The target was 5-hydroxyisourate hydrolase.

Target sequence: MGRLTTHILDTSHGGPAQSVDVRLFAIGDARELVASATTNEDGRTPRPLLDGELMVTGTYELEFDVGAYFRERGVQLAEPAFLGTVVIRFSVTGGENYHVPLLVSPWSYSTYRGS

Starting antibody Fv, numbered sequentially along each chain: VH: EVQLVESGGGLVQPGGSLRLSCAASGFTFSDFDMNWVRQAPGKGLEWVGEILYKASDYTTHYAESVKGRFTISRDDSKNSLYLQMNSLKTEDTAVYYCARIPTNLLLIRILADEPEPWGQGTTVTVSS VL: DIVMTQTPLSLSVTPGQPASISCKSSQSIGEKNLSYLLNWVLQKPGQSPQRLIYEASKRFSGVPDRFSGSGSGTDFTLKISRVEAEDVGVYYCMQLLNYPTFGQGTKLEIK

Modelled complex:
């Protein structure tokens, strides 16, 4: 039984990023929105973004609204922000677990396949 | 056809305990997250909590107003959802509904053409 | 928690006339123009809640086309183009972006 999860760490403040809007798109002939969530106090979505039979083999994009997050915390950002919405494209195989975290500051981000 | 039937409501004194049950039929109960929602007399709907299905390790979440006092559990072999209510207060007086409330966009779209099973409710009265 | 605030809390409508119900959230429940996890439900007198609208604007199966939903960000609206007697009840908005929360409800009555 596979699932797709994420976790957002704000590296500029050294803690989880709460209240970041997260969107998941399935990439095929069209870009289709398939999950939406906001991060909780642990910087995680309350539930997996996809799990079970909903997790189909394919290519996906995650969007993270980090510019809005940093502005809400009082960080001064350029207009437009260098990182407004971070987009990560990746592929999954159905039935496998994928954890795709985001480490982010106003000027940089990284991701990796975790466990 | 999809049905949810709550039971176990009644009159209880403040500080007491009560256990509600919800019997599910007409769908694969074990594949879905389940919810409790309550409605105090003359008031609106209030989410009480949820229990996720097996693939999410039966994780539970609770409204702040009941956290620490209420426990949600399920028995997939009996197609049953439970709400254990301890340390009851007069403000817990309500009709309690069990419900399947999908929160994933794909699941919502899939179930948009399917029946939405809300139970009929069971009444809990907490008074001296 | 995301707080949902409905206005009005009570509404009396002459049959055949339109009705409009507002629902505002305490924080955005999506990017601008992307209000995907906002549902509307109706509770008729003496009944359990029943679903009306999902993804802010899409009708569930069996819901008459006189019901329409719109909005984005923090502001959402349910409209009934011509109110019928069977539309009496309490209408709730509900967000699902985090743990579910309901508006206070809007009671619709017929004059």
């Amino acid at each position: 039984m596979g699932r797709l999860t994420t976790h957002i760490l704000d590296t500029s403040h050294g803690g989880p990023a709460q209240s970041v809007d997260v969107r998941l798109f399935a990439i095929g002939d069209a870009r289709e929105l398939v999950a939406s969530a906001t991060t909780n106090e642990d910087g995680r979505t309350p539930r997996p973004l996809l799990d079970g039979e909903l997790m189909v083999t394919g290519t996906y994009e995650l969007e993270f609204d980090v510019g809005a997050y940093f502005r809400e915390r009082g960080v001064q950002l350029a207009e437009p922000a260098f990182l407004g919405t971070v987009v990560i494209r990746f592929s999954v195989t159905g039935g496998e677990n994928y954890h795709v975290p985001l480490l982010v500051s106003p000027w940089s981000y990284s991701t990796y396949r975790g466990s | 056809e999809v049905q949810l039937v709550e039971s176990g409501g009644g009159l209880v004194q403040p500080g007491g305990s009560l256990r509600l049950s919800c019997a599910a039929s007409g769908f694969t109960f074990s594949d879905f997250d389940m919810n409790w929602v309550r409605q105090a007399p003359g008031k609106g709907l209030e989410w009480v909590g949820e229990i996720l299905y097996k693939a999410s390790d039966y994780t539970t979440h609770y409204a702040e107003s009941v956290k620490g006092r209420f426990t949600i559990s399920r028995d997939d072999s009996k197609n049953s959802l439970y709400l254990q209510m301890n340390s009851l207060k007069t403000e817990d007086t309500a009709v309690y509904y069990c419900a399947r409330i999908p929160t994933n966009l794909l699941l919502i779209r899939i179930l948009a053409d399917e029946p939405e099973p809300w139970g009929q409710g069971t009444t809990v009265t907490v008074s001296s | 928690d995301i707080v949902m605030t409905q206005t009005p809390l009570s509404l009396s409508v002459t049959p055949g006339q339109p009705a409009s119900i507002s629902c505002k959230s305490s924080q955005s429940i999506g990017e601008k123009n992307l209000s995907y996890l906002l549902n509307w439900v109706l509770q008729k007198p003496g009944q359990s809640p029943q679903r009306l609208i999902y993804e802010a604007s899409k009708r569930f199966s069996g819901v008459p086309d006189r019901f329409s939903g719109s909005g984005s960000g923090t502001d959402f609206t349910l409209k009934i183009s011509r109110v019928e007697a069977e539309d009496v009840g309490v209408y709730y908005c509900m967000q699902l972006l985090n743990y579910p929360t309901f508006g206070q409800g809007t009671k619709l009555e017929i004059k």

All structures and outcomes here were computed, not measured in the lab.

Round 1 tried VL Y99T, replacing a CDR-L3 tyrosine that rested on target P46. Benchmarked against the starting design, which served as the first template, the variant ranked about equally for predicted binding. The threonine only grazed target R47, but VH H61 gained a hydrogen bond to the target P46 backbone, perhaps offsetting the lost packing. The mutation was not kept.

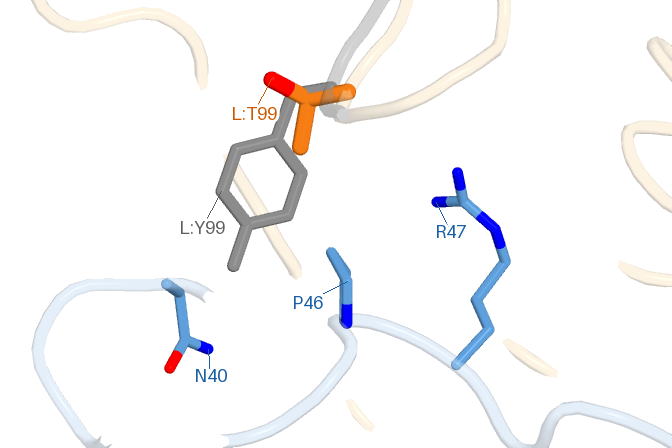
VL Y99T near target N40, P46 and R47, with the old side chain in gray, the new one in orange and target residues in blue. In every panel, a dashed line is a polar contact in that particular model; some don't hold up in repeat predictions, and the text doesn't count them.

Round 2 combined VH N104L and L106R with VL E31A and P100V. In CDR-H3, N104 had hydrogen-bonded to the target L49 backbone, and L106 had leaned on target V34 and L54. VL E31 had brushed target D21, R23 and D65, and VL P100 target R47. Relative to the template, the variant probably bound worse, according to the prediction, and it was dropped. No reliable pose emerged. Placing a charge against a hydrophobic patch may have hurt, but no single mutation could be blamed.

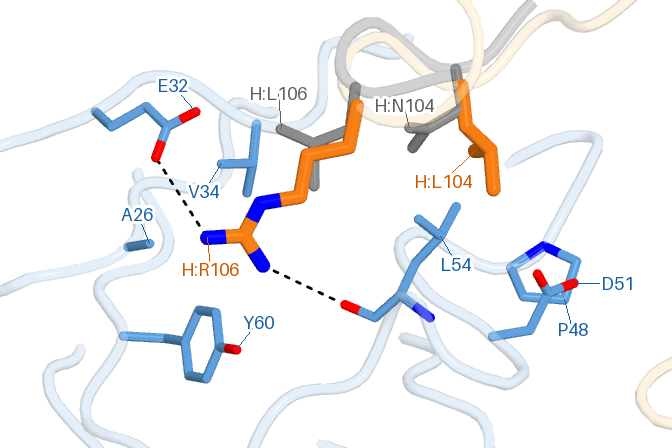
VH L106R and N104L, with target residues including V34, P48 and L54.

Round 3 made VL P100K alone, at the CDR-L3 proline that skimmed target R47. The computed verdict was greatly reduced binding, so the template stood. The complex could not be modelled with confidence, though repulsion between lysine and the target's arginine was a plausible cause.

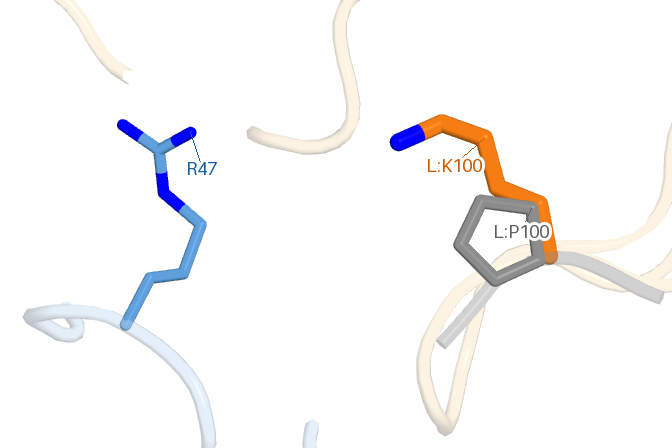
VL P100K beside target R47.

Round 4 brought together VH L52I, L107F and R109Y with VL G30R. In VH, L52 had pressed against target R47, L107 had grazed target L54, and R109 had formed a salt bridge with target E32 and a hydrogen bond to the target L33 backbone. VL G30 had no steady partner. Here was the deal: the variant was predicted to bind far worse, and was discarded. Losing the arginine's polar bonds may have mattered, but with several changes and no dependable pose, the cause stayed open.

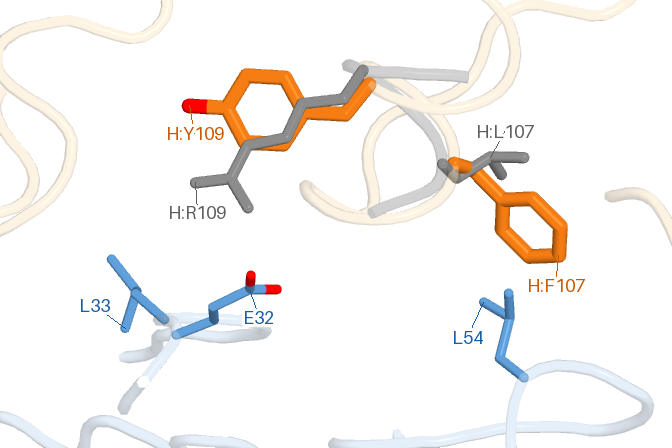
VH R109Y and L107F near target E32, L33 and L54.

Round 5 tested VH E116Q, at a CDR-H3 position with no lasting target contact. Bearing this mutation, the binder was predicted to hold the target about as strongly as the template did. The glutamine found no partner either, suggesting that this charge mattered little, and it was not adopted.

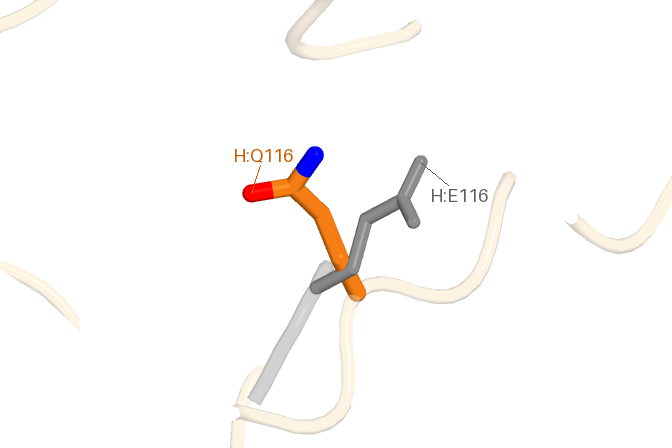
VH E116Q, with no target residue close enough to draw.

Round 6 introduced VH D33Y in CDR-H1, where the aspartate had only just reached target R47. With this change, binding was expected to increase, and the variant became the template. The tyrosine packed against target R47 and D51 and hydrogen-bonded to D51, while VH Y53 gained a bond to that aspartate's backbone. A broad ring with a polar tip apparently suited this charged pair, even though target R47 lost its packing with VH L52 and its hydrogen bond with VH T103.

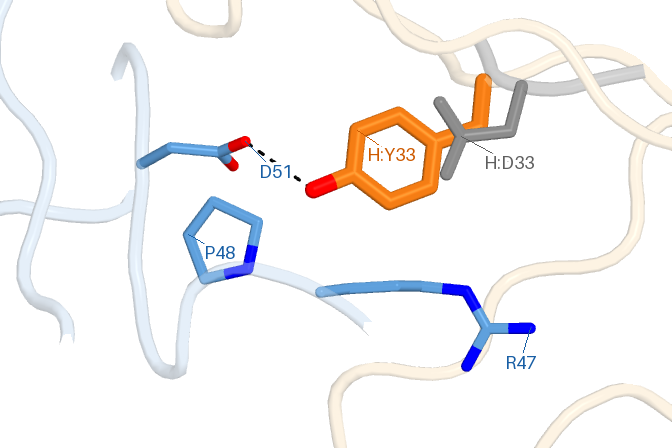
VH D33Y with target R47, P48 and D51.

Round 7 tried VH L52Q, at a CDR-H2 leucine that now only brushed target P48. Set against the template, it ranked far lower for predicted binding and was rejected. The glutamine lay loosely along target P46, R47 and P48, and VH A55 lost its backbone hydrogen bond to target R3. A polar group left without a partner may have unsettled the loop, although these small shifts hardly explained so large a drop.

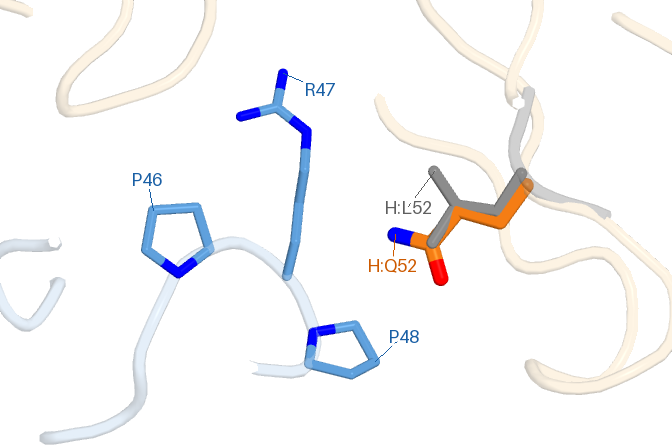
VH L52Q alongside target P46, R47 and P48.

Round 8 made VH D57M, removing a CDR-H2 salt bridge to target R3. Relative to the template, modelled binding was about the same, and the aspartate stayed. Methionine made only glancing contact with target R3, so the bridge seemed to contribute little, as is common for charge pairs that compete with water.

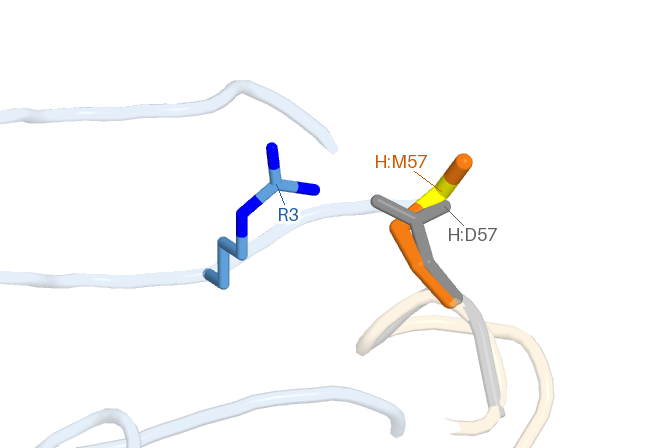
VH D57M next to target R3.

Round 9 combined VH Y33L, L105I and L107F with VL Y99Q. In VH, Y33 had engaged target R47 and D51, L105 had covered target L33, V34 and A35, and L107 had skimmed target L54. VL Y99 had rested on target P46. The verdict was a steep fall in predicted binding, and nothing was kept. No trustworthy pose was found. Leucine could not supply the hydrogen bond of VH Y33, which made that swap one suspect among several.

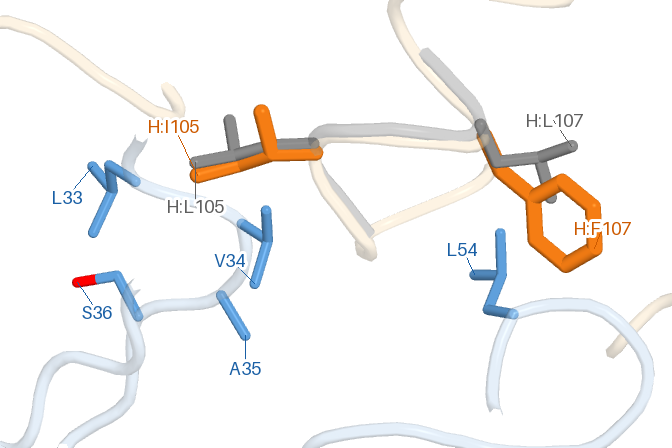
VH L105I and L107F with target L33, V34, A35, S36 and L54.

Round 10 tested VH S56Y, at a CDR-H2 serine hydrogen-bonded to target D51. The upshot was far worse predicted binding, which left the template unchanged. The pose was too uncertain to read, but a bulky ring may not have fitted where the small serine sat.

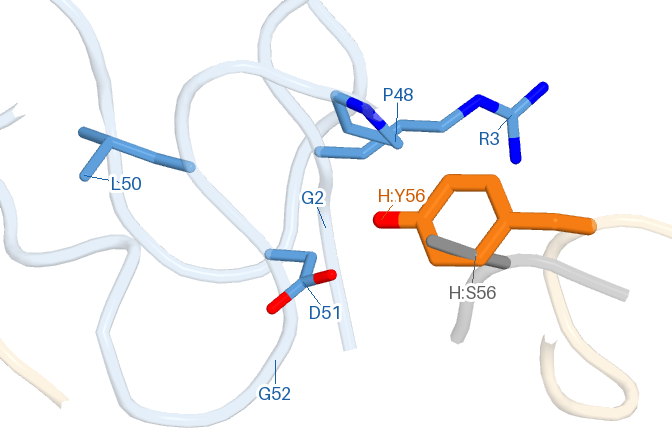
VH S56Y amid target residues including R3, P48 and D51.

Round 11 made VL P100I, again replacing the proline at the edge of target R47. Carrying isoleucine, the binder was predicted to bind more strongly, and it became the template. The new side chain still only grazed target R47, so the contacts did not explain the gain. Freeing the backbone from proline without adding a charge may have helped.

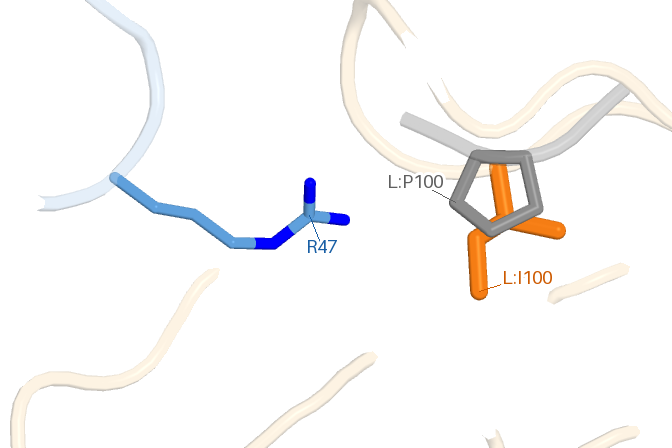
VL P100I beside target R47.

Round 12 joined VH D31K with VL I29A, E31K and L37Q. VH D31 and VL I29 had lacked steady contacts, VL E31 had sat near the like charges of target D21 and D65, and VL L37 had leaned on target S36. Once these mutations were in, binding was expected to rise above the template's, and all were carried forward.

VH K31 formed a salt bridge with target E53. VL K31 formed another with target E72, while packing against target S19 and hydrogen-bonding to its backbone. VL Q37 bonded to the target S36 backbone, and VL A29 stayed out of contact. The backbones of VL K32 and N33 also gained bonds to target D21, though K32 came near the like charge of target R23. Better charge matching with an acidic surface was a likely reason, but no mutation was tested alone.

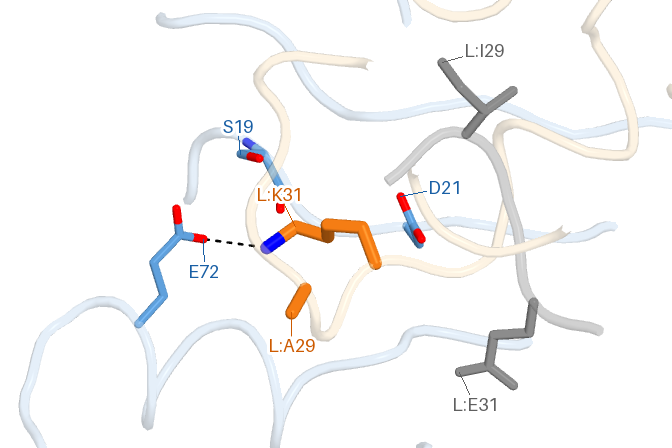
VL E31K and I29A near target S19, D21 and E72, with the old binder laid onto the new pose.

Round 13 tried VL L96P, at a CDR-L3 residue whose backbone hydrogen-bonded to target R47. Benchmarked against the template, it ranked about level for computed binding and was not retained. Proline preserved that bond, which did not need the leucine side chain. Gains elsewhere, such as a bond from the VL Y99 backbone to target R47, may have balanced losses, including contacts of VL N33 and Y36 with target S36.

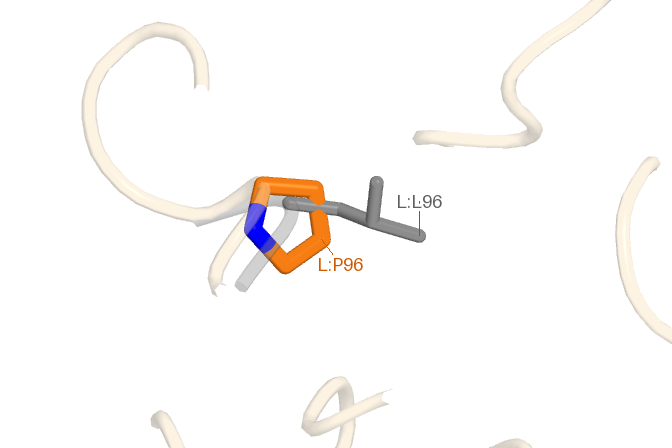
VL L96P, with no target residue near enough to be drawn.

Round 14 combined VH L52V, A55R and L105F with VL L97D. In VH, L52 had brushed target P48, A55 had touched target M1 and bonded through its backbone to target R3, and L105 had covered target L33 through A35. VL L97 had lain against target A37 and T38. Compared with the template, the variant was predicted to bind far worse, and it was set aside.

VH V52 lost contact, VH R55 bonded to the backbone of target M1 in place of the R3 bond, and VH F105 covered the same patch as before. VL D97 traded packing for hydrogen bonds to target T38. Despite some new contacts elsewhere, VH K31 and E50 lost their packing on target E53 and R47, respectively. The added polar bonds perhaps failed to repay the lost packing, though the blame could not be divided.

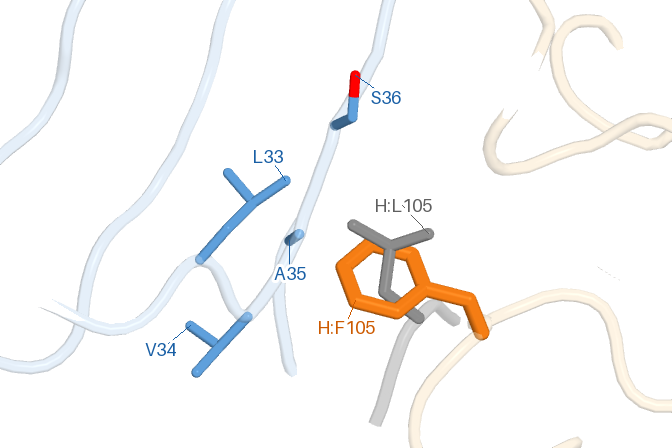
VH L105F against target L33, V34, A35 and S36.

Round 15 made VH Y33D, restoring the original aspartate where tyrosine had engaged target R47 and D51. The predicted verdict was sharply reduced binding, so tyrosine stayed. Aspartate held no steady contact. Although CDR-H2 picked up some packing, VH K31 and E50 lost theirs, and VH Y53 lost its bond to the target D51 backbone. The ring therefore seemed to support its neighbours as well as make its own contacts.

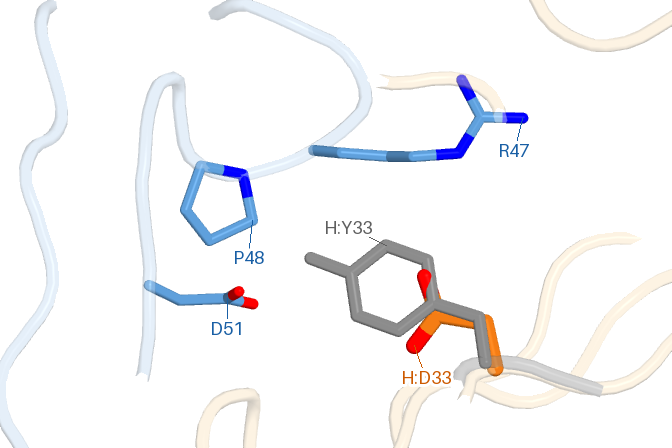
VH Y33D with target R47, P48 and D51.

The best design was the template from round 12, carrying VH D31K and D33Y with VL I29A, E31K, L37Q and P100I. It ranked far above the start for predicted binding, with a confidently modelled interface.

Final design: VH: EVQLVESGGGLVQPGGSLRLSCAASGFTFSKFYMNWVRQAPGKGLEWVGEILYKASDYTTHYAESVKGRFTISRDDSKNSLYLQMNSLKTEDTAVYYCARIPTNLLLIRILADEPEPWGQGTTVTVSS VL: DIVMTQTPLSLSVTPGQPASISCKSSQSAGKKNLSYQLNWVLQKPGQSPQRLIYEASKRFSGVPDRFSGSGSGTDFTLKISRVEAEDVGVYYCMQLLNYITFGQGTKLEIK

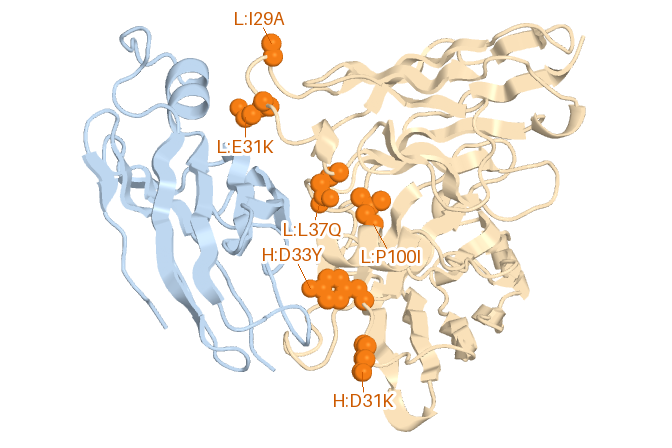
The whole final complex, with the target in pale blue, the binder in pale orange and side chains that differ from the start as orange spheres.

The predictions favored a binder built around the target loop from R47 to D51. Tyrosine at VH 33 had the clearest support, alongside VH E50 pairing with target R47 and VH Y53 and S56 bonding to target D51. The best design also kept hydrophobic leucines at VH 105 and 106 and VL 97 against target L33 through T38, while VL N33 and Y36 engaged target R23 and S36. Isoleucine was preferred at VL 100. Lysines at VH 31 and VL 31, facing target E53 and E72, were favored as part of a set with VL A29 and Q37.

The predictions argued against lysine at VL 100, glutamine at VH 52, a bulky tyrosine at VH 56 and aspartate at VH 33. Overall, they favored a snug fit around target R47 and D51, with added positive charge aimed at the target's glutamates and kept away from R47.